Researcher: The target is an N-acetyltransferase family protein from the Terrabacteria group.

Target sequence: MTNDIEQVLILPATLADWPDIERVYRQGIRTGEATFELESDVPDGVTWFGGKLPGLVFKGVGENGRFLGWVALSPVSRRRAYAGVAEVSVYVETAVRHQGIGQQLLTHIITASENANIWTLQASIFPENIASLRLHLKQGFRIVGIRYKLAQLHGIWRNVLLLERRSHIIY

Starting binder: SAAARAAYQKIFRGFLDLLEEEGLSPENAESLFEILRNFDNPDPEQIRRGIKALRRIIASSSDPDNVREARALLAKLESKQ

In silico complex, binder last:
Amino acid sequence: MTNDIEQVLILPATLADWPDIERVYRQGIRTGEATFELESDVPDGVTWFGGKLPGLVFKGVGENGRFLGWVALSPVSRRRAYAGVAEVSVYVETAVRHQGIGQQLLTHIITASENANIWTLQASIFPENIASLRLHLKQGFRIVGIRYKLAQLHGIWRNVLLLERRSHIIY
Amino acid sequence: SAAARAAYQKIFRGFLDLLEEEGLSPENAESLFEILRNFDNPDPEQIRRGIKALRRIIASSSDPDNVREARALLAKLESKQ
Repeated sequence: MTNDIEQVLILPATLADWPDIERVYRQGIRTGEATFELESDVPDGVTWFGGKLPGLVFKGVGENGRFLGWVALSPVSRRRAYAGVAEVSVYVETAVRHQGIGQQLLTHIITASENANIWTLQASIFPENIASLRLHLKQGFRIVGIRYKLAQLHGIWRNVLLLERRSHIIY
Repeated sequence: SAAARAAYQKIFRGFLDLLEEEGLSPENAESLFEILRNFDNPDPEQIRRGIKALRRIIASSSDPDNVREARALLAKLESKQ
């Protein structure tokens, strides 16, 4: 008897994956602990992929082909000096959280980012999202600071942790 | 502020759990310092666990800047016991 959910294959994601990406993203939005974005603000797949760094969207799939989660990089600035700085987002299917899938996705995007000459990854995490905080800290992110009452979610001011990982390879 | 203090309370508790599970790294030492620079109201258990973590950094780090910062923060926490 094997646990197929614990074995994850990480593959590039394409527009064809949008239905699964969107579904898992909406699960994250509904937690109220992942993002300031509202379900009503979720764009279509072409627009969503257009906001990501090319070739830097990945999906995790189980041995039976089940979509388990995704990870993606977005630029942080259009300024050329910041071309190697990206924001990372990682989302895992609610039913299979806490089984190491987020760690595998984040490990993969870290390697892919360095191969793409991205020297700094940033993450913005609600302090209440302890699971995401632990995931990023385990992967070598450090806490840069807390942004006090940065914005509102459903009329409530939220603090945000800024985390950052500086590549040890790109100098 | 009270909101920032409450947020750091949760962060520090979760972070101490992580350190005890995974051990120290240069990144975890830097994160510990950031938390302790900005957090002025740890409970007695957090003080005890923070002191233990800082002493381990002092004993094991080869980075003199990390040792110096860990010693300063250790003195701060010991004054709160």

Modeller: Every structure and every change in binding discussed here is a computed prediction, not a measurement.

Researcher: What happens when the binder takes E22H and S31F?

Modeller: The pair is predicted to be harmful, so the starting design stays. E22, on binder helix 1, originally forms a salt bridge with target K138. S31, on helix 2, rests against target I143 and hydrogen-bonds to its backbone. The variant has no reliable placement. Losing the negative charge or trading a small hydroxyl for a bulky ring could each be responsible.

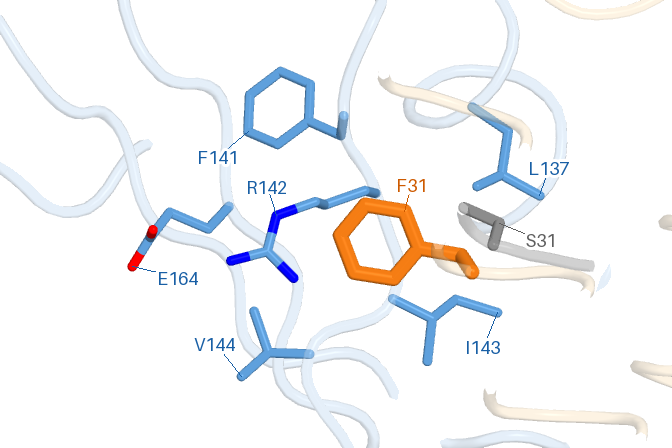
S31F, overlaid on the earlier pose, with the old side chain gray, the new one orange and target residues including R142, I143 and V144 blue. Throughout, dashed lines are the polar contacts of just the one model drawn; a bond that most other predictions lack is treated as absent in the text.

Researcher: And E27K, on helix 2?

Modeller: It is predicted to bind more weakly and is dropped. E27 lies against target G140, whereas the lysine variant cannot be placed with confidence. A positive charge may sit poorly near target R142.

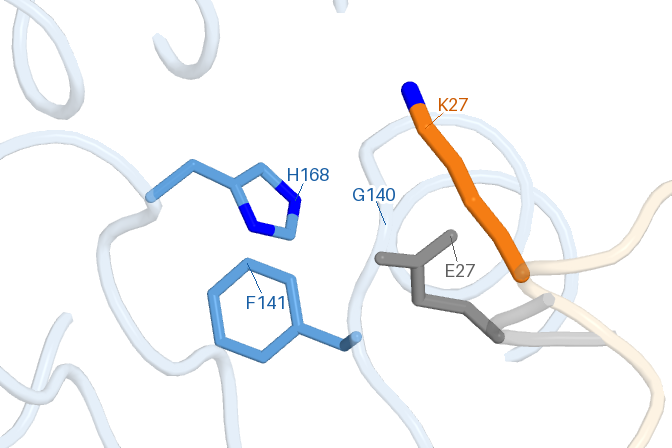
E27K beside target G140, F141 and H168.

Researcher: What about A4L with L18F, both on helix 1?

Modeller: This is predicted to bind far more tightly and becomes the best design so far. A4 touches target Y148, while L4 also reaches I146. F18 keeps leucine's target partners, R134, L137 and K138. Both larger side chains probably bury more nonpolar surface, though this step cannot divide the credit.

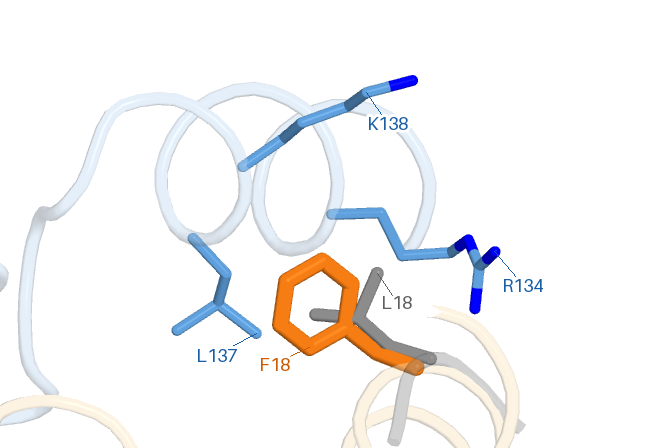
L18F with target R134, L137 and K138.

Researcher: How does A7S fare on the same helix?

Modeller: It is predicted to be helpful and is carried forward. Serine retains alanine's contact with target P127 and adds a hydrogen bond to target N159, which likely explains the gain.

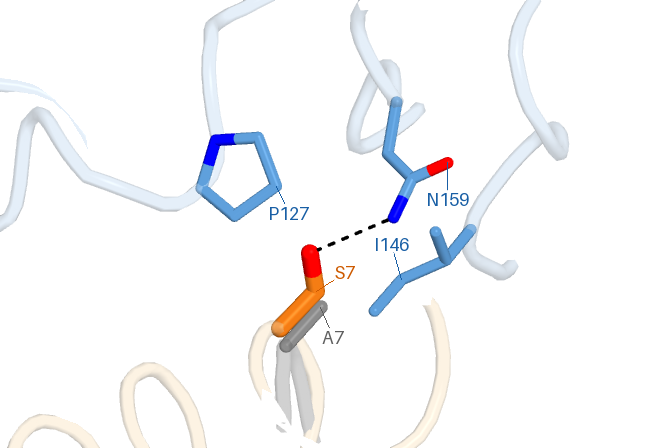
A7S near target P127, I146 and N159.

Researcher: Suppose F18L comes with E34R.

Modeller: Predicted binding is much weaker, and neither is kept. L18 meets the same target residues as F18, with less surface to offer. On helix 2, E34 lies along target I143, V144 and G145; arginine loses G145 and brings its positive charge near target R142. Thinner packing and repulsion may both contribute.

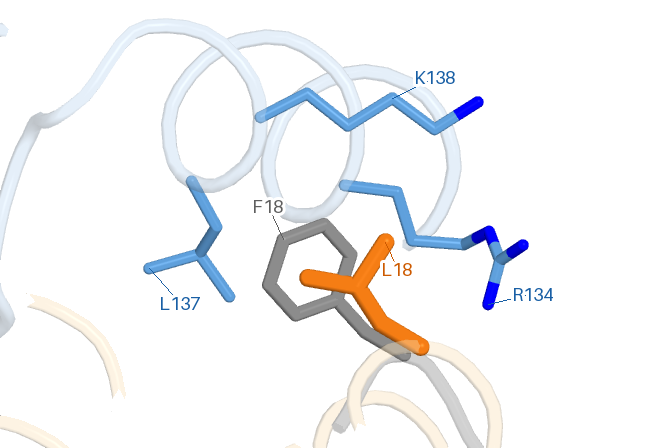
F18L against target R134, L137 and K138.

Researcher: What do K10A and S31W do?

Modeller: They are predicted to be very harmful and are discarded. Alanine removes the helix 1 lysine that leans on target E128, and tryptophan removes the hydroxyl that bonds to the backbone of target I143. No dependable pose emerges, so crowding by the large ring is only a guess.

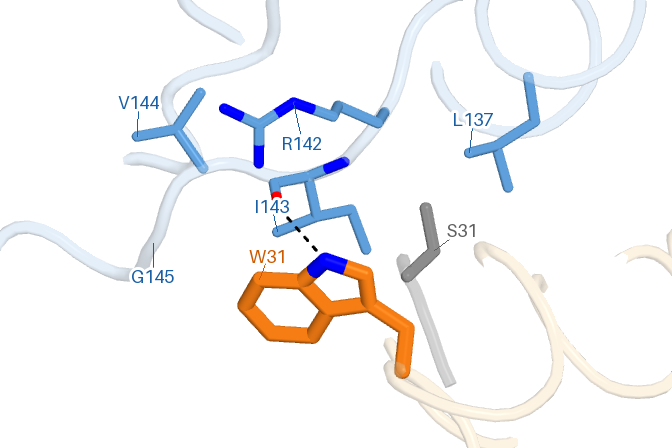
S31W among target L137, R142, I143, V144 and G145.

Researcher: And F15L, in helix 1?

Modeller: Tighter binding is predicted, making this the best design so far. Leucine touches target L137 just as phenylalanine does, while binder E34 loses contact with target I143 and G145. These contacts do not explain the improvement.

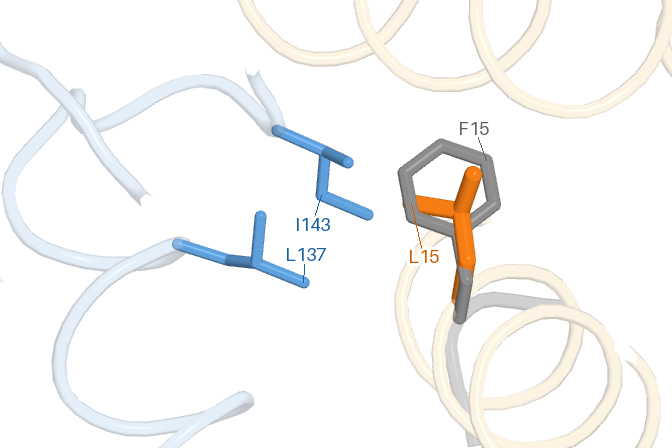
F15L beside target L137 and I143.

Researcher: What comes of E27D?

Modeller: It is predicted to be harmless but offers no gain, so E27 stays. In the best design so far, glutamate contacts target G140 and hydrogen-bonds to H168. The shorter aspartate only grazes those two and target R142. Alongside E27K, this suggests that charge matters more here than reach.

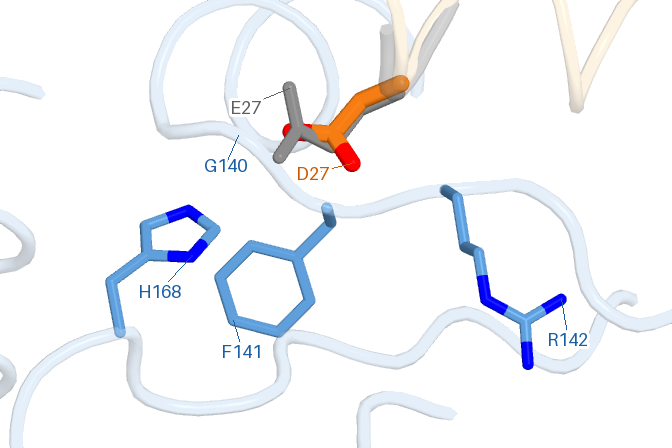
E27D with target G140, F141, R142 and H168.

Researcher: How about F18L paired with S31T?

Modeller: That variant is predicted to bind far more weakly and is set aside. It gives up the ring lying against target R134, L137 and K138, and adds a methyl group beside target I143. Threonine keeps a hydroxyl, but its branch may not fit. With the pose uncertain, neither mutation can be singled out.

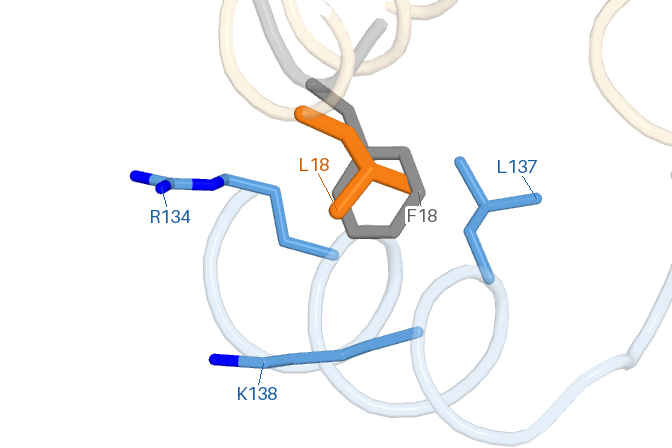
F18L near target R134, L137 and K138.

Researcher: What does S60T do on helix 3?

Modeller: Predicted binding is essentially unchanged, and S60 remains. Neither side chain makes lasting contact with the target, which fits a neutral result.

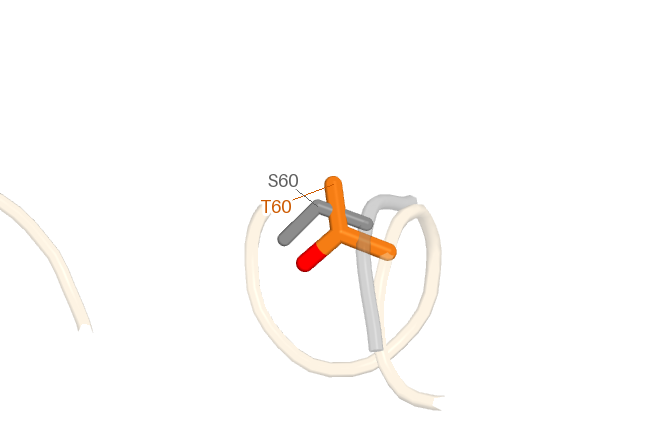
S60T, with no target residue close enough to draw.

Researcher: And I35V, on helix 2?

Modeller: This mutation is predicted to be harmless, without earning a place. Valine is one carbon smaller yet still meets target I143, so either branched hydrophobic residue seems adequate.

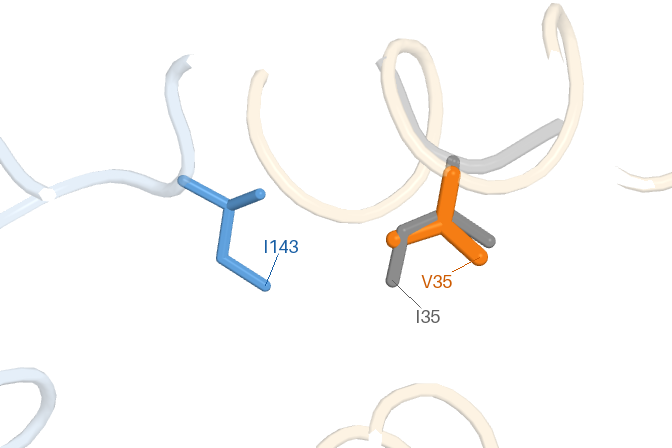
I35V next to target I143.

Researcher: What happens with L4I and F18I?

Modeller: Together they are predicted to be harmful, so L4 and F18 stay. The binder sits differently: position 4 loses its steady contacts with target I146 and Y148, and position 18 exchanges target L137 and K138 for I130 and L133, keeping R134. Isoleucine branches close to the backbone, so shape may matter as well as hydrophobicity.

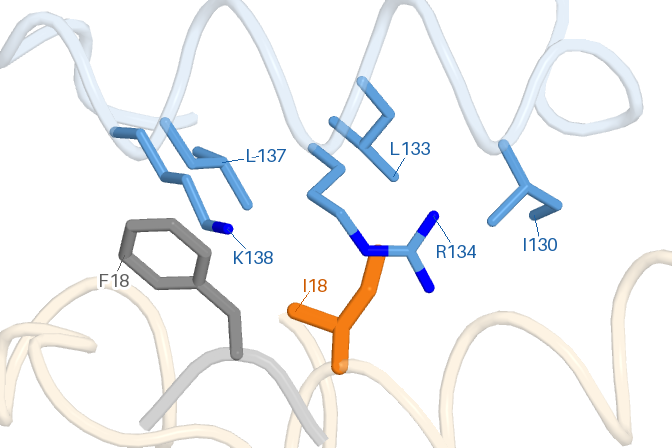
F18I among target I130, L133, R134, L137 and K138.

Researcher: What about F18L and E34R again, now that the binder has L15?

Modeller: This time the pair is predicted to be roughly neutral, and it is not adopted. The pose shifts, putting L18 against target I130, L133 and R134. Where E34 touches target V144, R34 has no stable partner. It may thereby escape the earlier repulsion from target R142, a reminder that a mutation's effect can depend on its background.

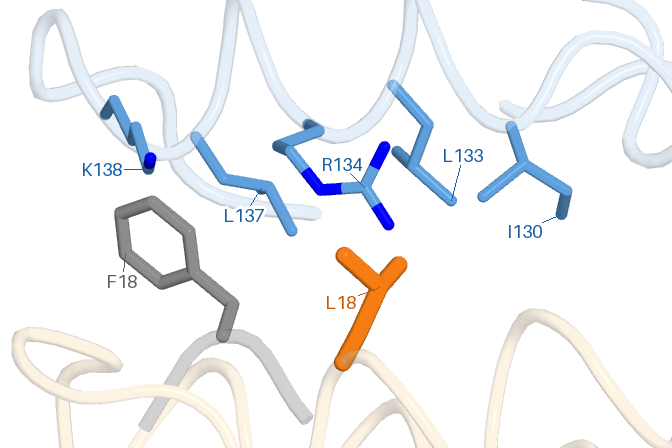
F18L with target I130, L133, R134, L137 and K138.

Researcher: How do A3S and L19I fare, both on helix 1?

Modeller: They are predicted to be helpful and join the best design so far. A3 already hydrogen-bonds to target N159 through its backbone, and serine adds a side-chain bond. Position 19 has no steady target contact before or after, but binder I11 now reaches target I143. The gain could come from the new bond, subtle repacking or both.

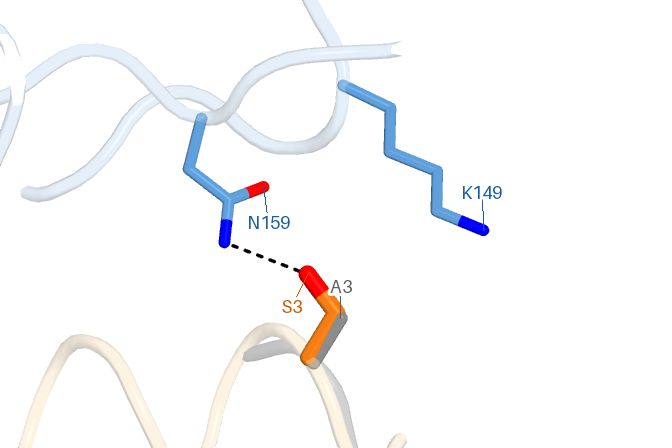
A3S beside target K149 and N159.

Researcher: And L15M with E21Q, on that helix too?

Modeller: Weaker binding is predicted, so both are left out. Methionine still touches target L137, while E21's salt bridge to target R134 becomes a hydrogen bond from neutral glutamine. Binder I11 swaps target I143 for L133, and binder E34 regains target G145. The lost charge pairing is a plausible cause, though methionine may contribute.

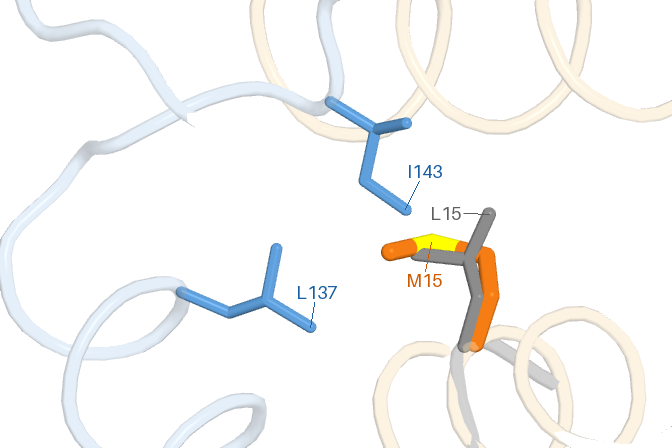
L15M near target L137 and I143.

Researcher: Which design is best overall?

Modeller: The one carrying A3S, A4L, A7S, F15L, L18F and L19I. It is predicted to bind far more tightly than the start, with a confidently modelled interface.

Its sequence: SASLRASYQKIFRGLLDFIEEEGLSPENAESLFEILRNFDNPDPEQIRRGIKALRRIIASSSDPDNVREARALLAKLESKQ

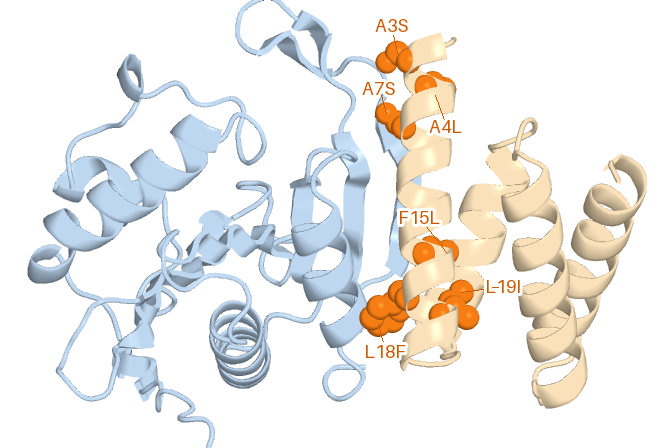
The final complex, with the target pale blue, the binder pale orange and side chains that differ from the start as orange spheres.

Researcher: So what does this target want from a binder?

Modeller: The predictions favor a hydrophobic face on helix 1: L4 and Y8 against target I146, I11 among target P127, I143, I146 and L161, and L15 and F18 on target L137. Leucine beats phenylalanine at 15. Leucine at 4 with phenylalanine at 18 is the preferred pairing, though L18 is tolerated in one shifted pose.

Polar partners surround that face: serines at 3 and 7 for target N159, K10 for target E128, and glutamates at 21 and 22 for target R134 and K138. On helix 2, the predictions favor an acidic residue at 27, serine at 31 for the backbone of target I143, and isoleucine or valine at 35.

They argue against lysine at 27. Less certainly, since these mutations come only in pairs, they also discourage enlarging S31, removing the charge at 21 or 22, placing isoleucine at 4 and 18, and bringing arginine close to target R142.